# Fitting a minibinder to a bacterial transcriptional regulator

The site on this bacterial transcriptional regulator mixes leucines, alanines and prolines with charged side chains and exposed loop backbone. A binder must cover the nonpolar surface without stranding polar groups away from water. Here a helical minibinder of 90 residues faces that problem.

Target sequence: MTARNVTMAHHLDDILPEWALGMLEAPARASVEQHLAECARCREVADRLVSTHAALASLVVPPPAVLARLMDQMEGPGRLARFADRVAAFFDLSRERALALLDAVSDPAAWMPGPVEGSELMPVETGPAREGTMAAILRLHPGVRYPRHTHHGREWNLVLEGGFREDDGHEVWPGEELEKTDGSAHGFTALTEGPACLCASVLEGVTSFEEAFADG

Starting binder: LSEARKNFSPELQEALSFLEAMAMMVKEGQPDQVIEENVDELAKLSDEQLDDFVKLLKVILRRNGIDVDSPEGVKFLDKLVSEVKKKKAQ

This is the structural model for those sequences.
Amino acid sequence: MTARNVTMAHHLDDILPEWALGMLEAPARASVEQHLAECARCREVADRLVSTHAALASLVVPPPAVLARLMDQMEGPGRLARFADRVAAFFDLSRERALALLDAVSDPAAWMPGPVEGSELMPVETGPAREGTMAAILRLHPGVRYPRHTHHGREWNLVLEGGFREDDGHEVWPGEELEKTDGSAHGFTALTEGPACLCASVLEGVTSFEEAFADG
Amino acid sequence: LSEARKNFSPELQEALSFLEAMAMMVKEGQPDQVIEENVDELAKLSDEQLDDFVKLLKVILRRNGIDVDSPEGVKFLDKLVSEVKKKKAQ
Repeated sequence: MTARNVTMAHHLDDILPEWALGMLEAPARASVEQHLAECARCREVADRLVSTHAALASLVVPPPAVLARLMDQMEGPGRLARFADRVAAFFDLSRERALALLDAVSDPAAWMPGPVEGSELMPVETGPAREGTMAAILRLHPGVRYPRHTHHGREWNLVLEGGFREDDGHEVWPGEELEKTDGSAHGFTALTEGPACLCASVLEGVTSFEEAFADG
Repeated sequence: LSEARKNFSPELQEALSFLEAMAMMVKEGQPDQVIEENVDELAKLSDEQLDDFVKLLKVILRRNGIDVDSPEGVKFLDKLVSEVKKKKAQ
């Protein structure tokens, strides 16, 4: 039986590999980076892991057939399957229905024009736990601005691909969730590098756009 | 490529692709082939770098649904390290 010594040895050995690979979601990443500013031992481990990851860059690229399969898995219809359980919980769907929804992302006919120019949406019929909400998958092409708006109810977002930057500079990346409370206001911009921002979204109420009515 | 890779340099994106390719082949039931194809390059790592590499690979294996603590997972990782160390001794 191992009991963690919470008063003496606070080192991040178990999580630093995920950090070094850029795989941590924003709350955990910020916590790790704060600790690295204060702990020389963990900085040394982190530096070593980053150096090892960089050393792998000098290895030969994967064989062409393996690379082609990896590209299909990372760019093809199955690339989002890792989110199936989270999307199922997010929309209150079976895992099978969530997979079907994620597969539909690659079908151009599944999309309709979104709420702002440069965006598209795919409406979602949710399970009973989300009754009374508006649910969709949103796709914002790179650089698209979603104008500042005020929520009249709660909004939840789960980023599946790409990302966006809030007006305050906070970035939301794949696997991260963002909740906006009743009465909150924000605007955000889809990141400009990489694929479109793909986001599962659930809204309890309506929004009002301040920028559309702000010039007096 | 994956969204996590968008902030990496091209070189780090290739390193991530390398790890993901290994995990994909293990997931597809080809762990011995993964070892055979990569032993020569991994032998160029120092012993400390090899330990770090295993830590990085475990993250990617887990993210691909592979139970690294299962008998098969442990066997794969032990065999990988053993074969690389054998090559380094030559």

All structures and effects on binding come from a prediction model and its scoring of the interface, not from measurement. Each mutant is made from, and compared with, the current lead, initially the starting binder.

## 1. Leucine at position 59

With leucine in place of Val59, the binder is far less likely to bind, by the model. Valine, on the binder's fourth helix, rests against target Pro17, Glu18 and Leu21. The mutant cannot be placed reliably, so its contacts are unknown.

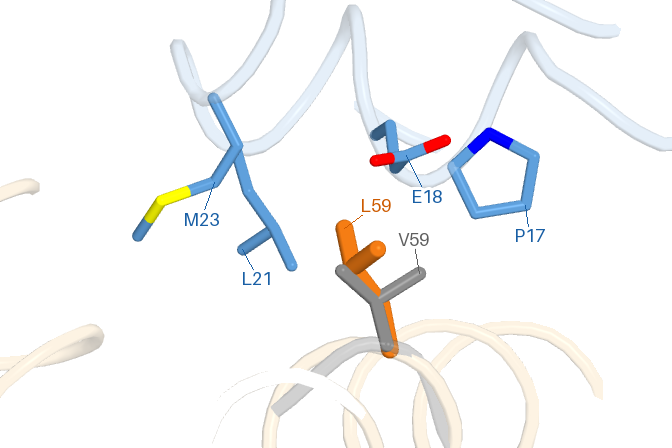
Leucine (orange) in place of Val59 (gray), overlaid on the lead's pose, with target Pro17, Glu18, Leu21 and Met23 in blue. Dashes in these pictures mark polar contacts in a single prediction; the text goes by what most predictions agree on, which may be fewer bonds.

## 2. Methionine at position 59

Methionine in place of Val59 is far inferior by the score. Again no dependable pose emerges. Since both branched and flexible longer chains fail, the space beside target Pro17 and Leu21 probably suits something compact. Valine stays.

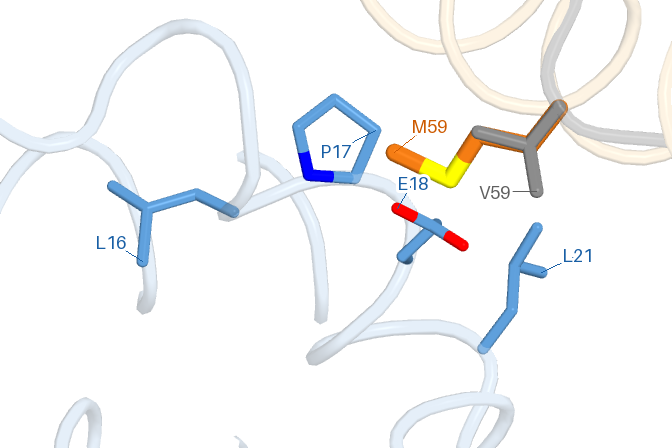
Methionine in place of Val59, overlaid on the lead's pose near target Pro17, Glu18 and Leu21.

## 3. Position 15

Glycine in place of Ala15 is superior by the score and gives a new lead. This second-helix alanine lies against target Leu56 and Ala57, which glycine only grazes. However, the backbones of binder Leu12 and Leu16 gain hydrogen bonds to target His53, and binder Glu14 reaches target Ala57. Removing the methyl may let the helix settle closer, outweighing a lost hydrogen bond between binder Asp52 and target Thr52.

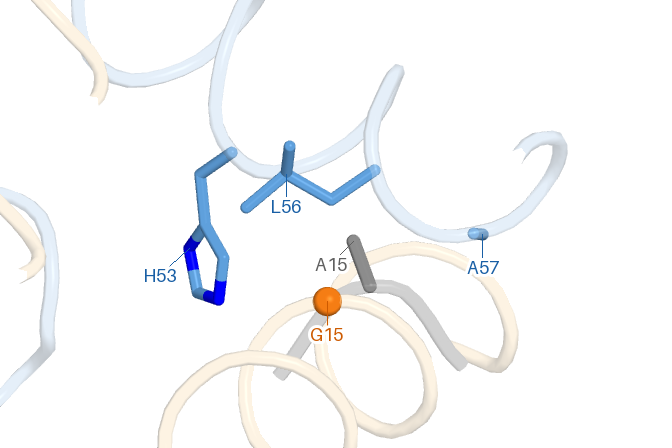
Glycine in place of Ala15, with target His53, Leu56 and Ala57.

## 4. Position 8

Leucine in place of Phe8 leaves the score about level. In the current lead this loop phenylalanine has no consistent partner, whereas leucine meets target Leu21. That contact brings no evident benefit, and phenylalanine remains.

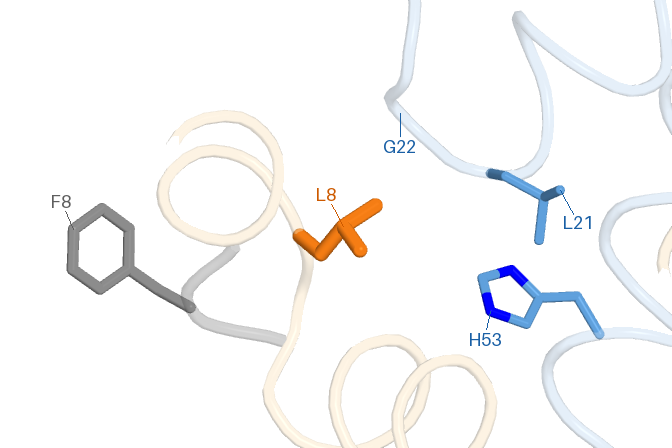
Leucine in place of Phe8 near target Leu21, Gly22 and His53, with the old binder overlaid on the new pose.

## 5. Position 4

The mutant with threonine in place of Ala4 is about as likely to bind, by the model. Alanine, on the first helix, makes no lasting contact, and threonine merely brushes target Gly22 and Arg29. The lead is unchanged.

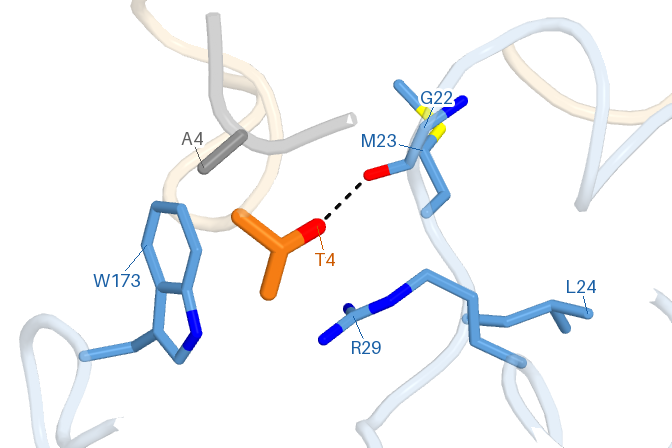
Threonine in place of Ala4 near target Gly22 and Arg29, with the old binder overlaid on the new pose.

## 6. Position 55

Tyrosine in place of Lys55 is far inferior by the score and is dropped. The fourth-helix lysine touches target Pro17 and sits near the like charge of target Arg48. Tyrosine keeps Pro17, adds target Leu49 and hydrogen-bonds to the backbone of target Asp13. This looks attractive locally, but the binder shifts and its Val59 loses target Glu18. Accommodating the ring may disturb the wider fit.

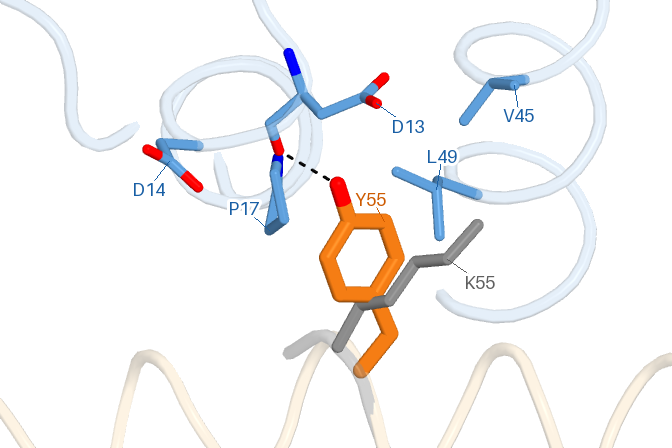
Tyrosine in place of Lys55, with target Asp13, Pro17 and Leu49.

## 7. Position 45

Aspartate in place of Leu45 makes the binder less likely to bind, by the model. This loop leucine leans on target Leu59; aspartate loses that contact, and the pose moves. A carboxylate is presumably a poor partner for this nonpolar surface, and leucine is kept.

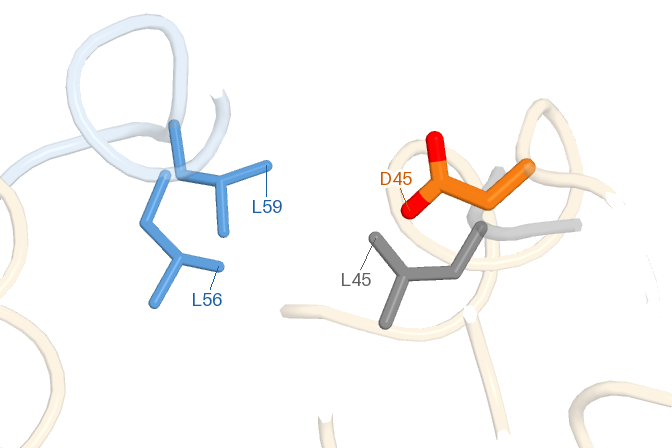
Aspartate in place of Leu45, with target Leu56 and Leu59.

## 8. Positions 17 and 60

Isoleucine in place of Ser17, together with valine in place of Ile60, is superior by the score, and both carry forward. On the second helix, serine skims target Leu70, while isoleucine also skims target Leu67. On the fourth, valine trades firm contact with target Leu21 for light touches there and on target Met23. Binder Glu20 also settles against target Leu70. Better coverage of these leucines may help, but neither replacement is tested alone.

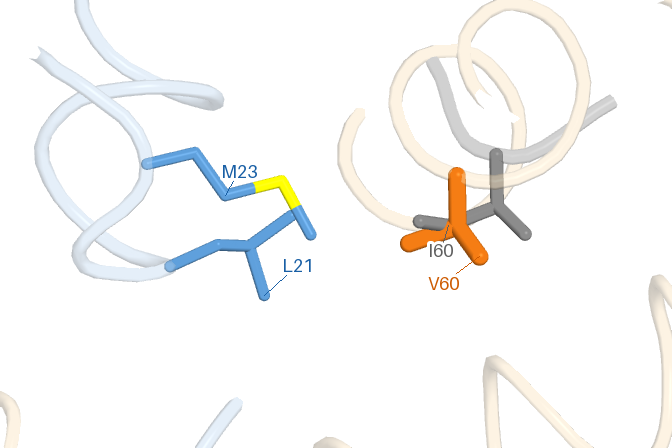
Valine in place of Ile60, with target Leu21 and Met23.

## 9. Position 37

Glutamine in place of Glu37 makes little difference to the score and is not retained. The third-helix glutamate contacts target Pro63, and glutamine does so more faintly. The charge appears unimportant here.

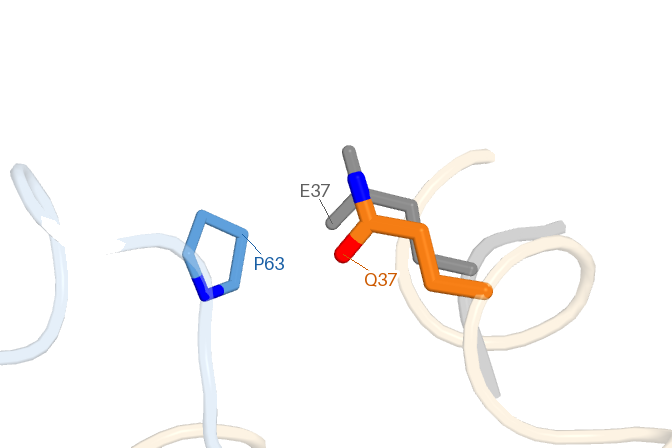
Glutamine in place of Glu37, beside target Pro63.

## 10. Position 63

With tyrosine in place of Arg63, the mutant roughly ties the current lead. The fourth-helix arginine lies on target Met23, near positively charged target Arg82. Tyrosine contacts both and hydrogen-bonds to target Glu18 and the Met23 backbone. These bonds may only repay the cost of displacing water. Arginine stays.

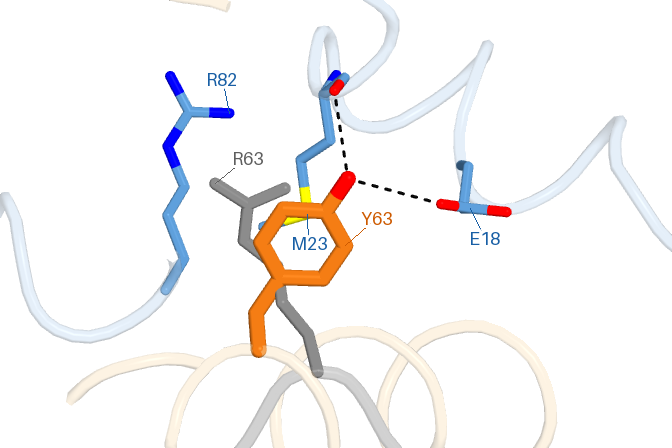
Tyrosine in place of Arg63, with target Glu18, Met23 and Arg82.

## 11. Positions 7 and 14

Aspartate in place of Asn7 and methionine in place of Glu14 leave binding about equally likely, by the model. First-helix position 7 has no stable contact either way, and second-helix position 14 meets target Ala57 with either side chain. Neither replacement is kept.

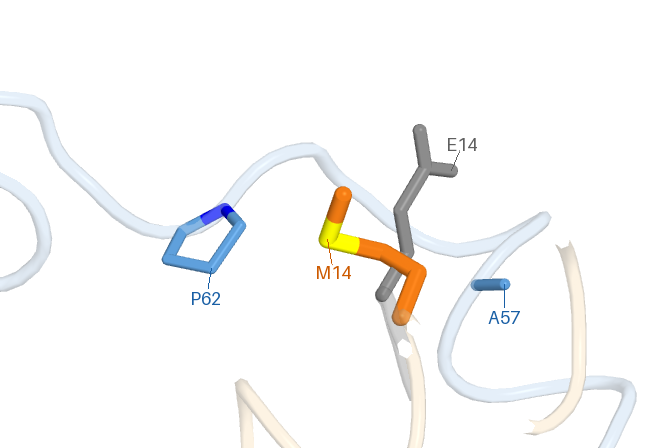
Methionine in place of Glu14, with target Ala57 and Pro62.

## 12. Positions 12 and 21

Glutamine in place of Leu12, paired with leucine in place of Ala21, scores much like the current lead. Both are on the second helix. Glutamine loses target Ala54 but preserves the hydrogen bond to target His53, which comes from the binder's backbone. Position 21 switches from target Pro62 to target Val60, while other contacts come and go. The pair is set aside.

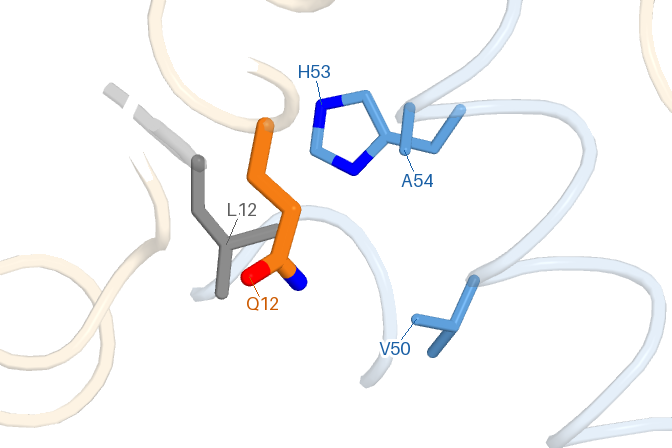
Glutamine in place of Leu12, with target Val50, His53 and Ala54.

## 13. Positions 12 and 56

Combining glutamine in place of Leu12 with phenylalanine in place of binder Leu56 is also neutral by the score. Glutamine behaves as before. The fourth-helix leucine nestles among target Pro17, Leu21, Leu49, Thr52 and His53; phenylalanine keeps these and adds target Ala20. This patch seems to tolerate a ring, but the lead stands.

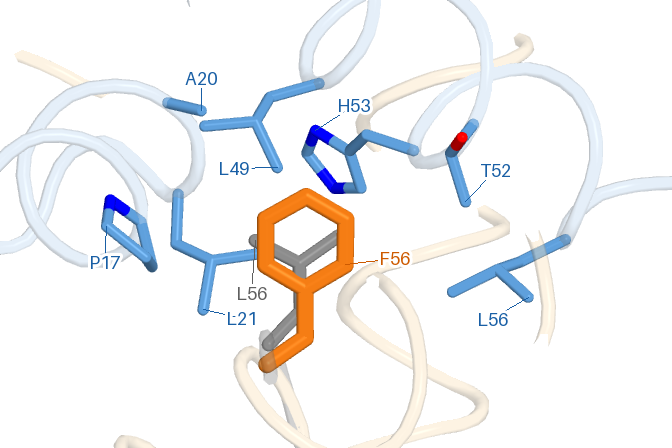
Phenylalanine in place of binder Leu56, with target Pro17, Ala20, Leu21, Leu49, Thr52 and His53.

## 14. Position 18

Lysine in place of Phe18 makes the mutant more likely to bind, by the model, and it becomes the current lead. The second-helix phenylalanine covers target Leu56, Leu59 and Pro62. Lysine runs along target Leu59, Val60 and Pro62 and hydrogen-bonds to the backbones of target Ala57 and Leu59. Binder Met22 and Leu42 also gain target Leu59, and binder Met25 gains target Pro63.

A target helix ends here, and such ends leave carbonyl oxygens without their usual partners. Lysine probably suits the spot because its amino group can satisfy those oxygens while its carbon chain covers nonpolar surface.

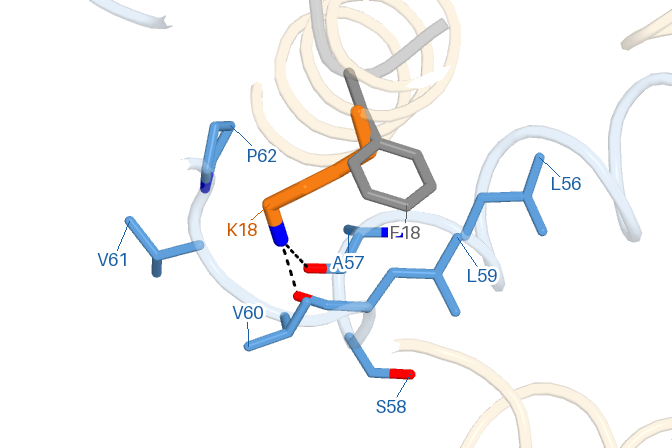
Lysine in place of Phe18, with target Ala57, Leu59, Val60 and Pro62.

## 15. Positions 15 and 48

Lysine in place of Gly15 plus tryptophan in place of Glu48 is far inferior by the score. Lysine presses on target His53 and Ala57, where glycine hardly touches, and binder Phe8, Glu11 and Leu12 lose contacts. On the fourth helix, tryptophan still meets target Arg48 but forfeits glutamate's salt bridge. Crowding would fit glycine's advantage over alanine, though either replacement could be responsible. Both are discarded.

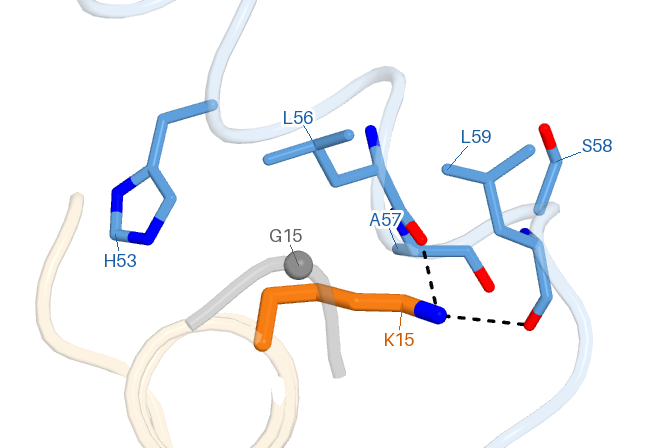
Lysine in place of Gly15, with target His53, Leu56 and Ala57.

## 16. Positions 8 and 18

With threonine in place of Phe8 and tryptophan in place of Lys18, binding is far less likely, by the model. In the current lead, Phe8 rests on target Leu21, Gly22 and His53; threonine holds none of them. Tryptophan covers target Leu56, Val60 and Pro62 but lacks lysine's hydrogen bonds, and binder Met22 and Leu42 lose target Leu59. The effects cannot be separated, and neither replacement is kept.

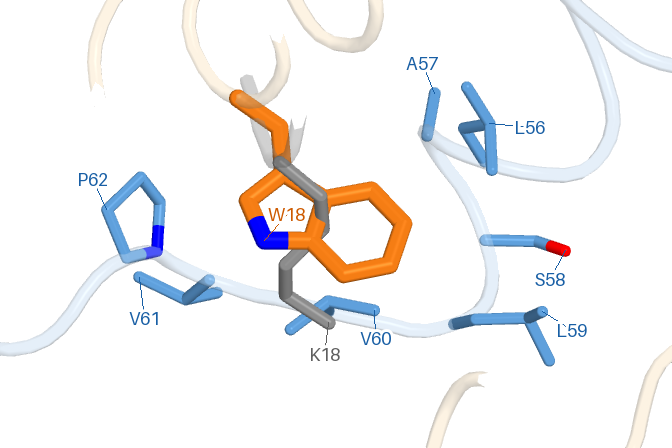
Tryptophan in place of Lys18, with target Leu56, Leu59, Val60 and Pro62.

## 17. Positions 3 and 63

The mutant carrying isoleucine in place of Glu3 and leucine in place of Arg63 is inferior by the score and is rejected. First-helix position 3 moves from target Glu193 to target Arg82. Leucine keeps target Met23 and removes the like charge near Arg82. These contacts do not explain the decline, though losses at binder Phe8, Leu12 and Met22 may contribute.

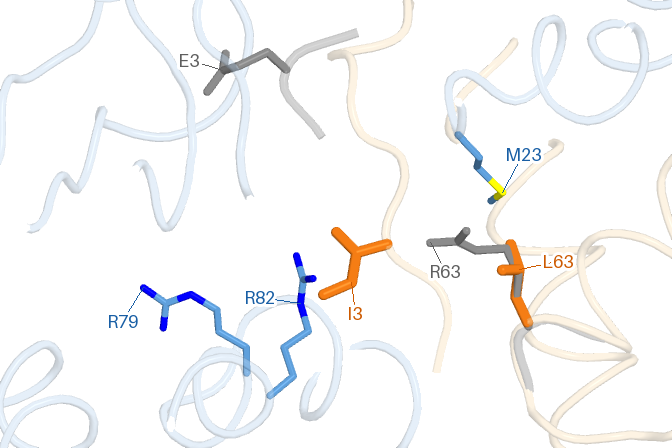
Isoleucine in place of Glu3 and leucine in place of Arg63 near target Met23, Arg79 and Arg82, with the old binder overlaid on the new pose.

## What the target asks of a binder

The best design is mutant 14, which carries Gly15, Ile17, Lys18 and Val60. It is far superior to the start by the score, and its interface is confidently predicted.

Final binder: LSEARKNFSPELQEGLIKLEAMAMMVKEGQPDQVIEENVDELAKLSDEQLDDFVKLLKVVLRRNGIDVDSPEGVKFLDKLVSEVKKKKAQ

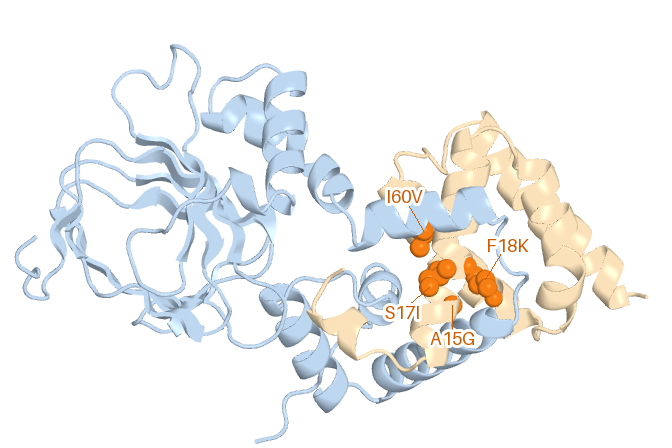
The final complex, with the target pale blue, the binder pale orange and side chains that differ from the start as orange spheres.

The binder's second and fourth helices carry most of the modelled interface. On the second, the predictions favor glycine at 15, with the nearby backbone bonding to target His53, and lysine at 18, where a target helix ends. Binder Met22, Met24 and Met25 cover nonpolar residues between target Leu59 and Leu70, and binder Glu28 pairs with target Arg69. Ile17 and Val60 are supported only as a pair.

On the fourth helix, the predictions favor compact valine at 59 and accept leucine or phenylalanine at 56, while binder Glu48 and Asp52 form salt bridges to target Arg48. They argue against longer chains at 59, tyrosine at 55 and aspartate at loop position 45. Less certainly, because the evidence comes from paired replacements, they disfavor bulk at 15, tryptophan at 18 or 48, and threonine at 8. Throughout, added contacts alone do not ensure better predicted binding, so each replacement is best judged by its effect on the whole interface.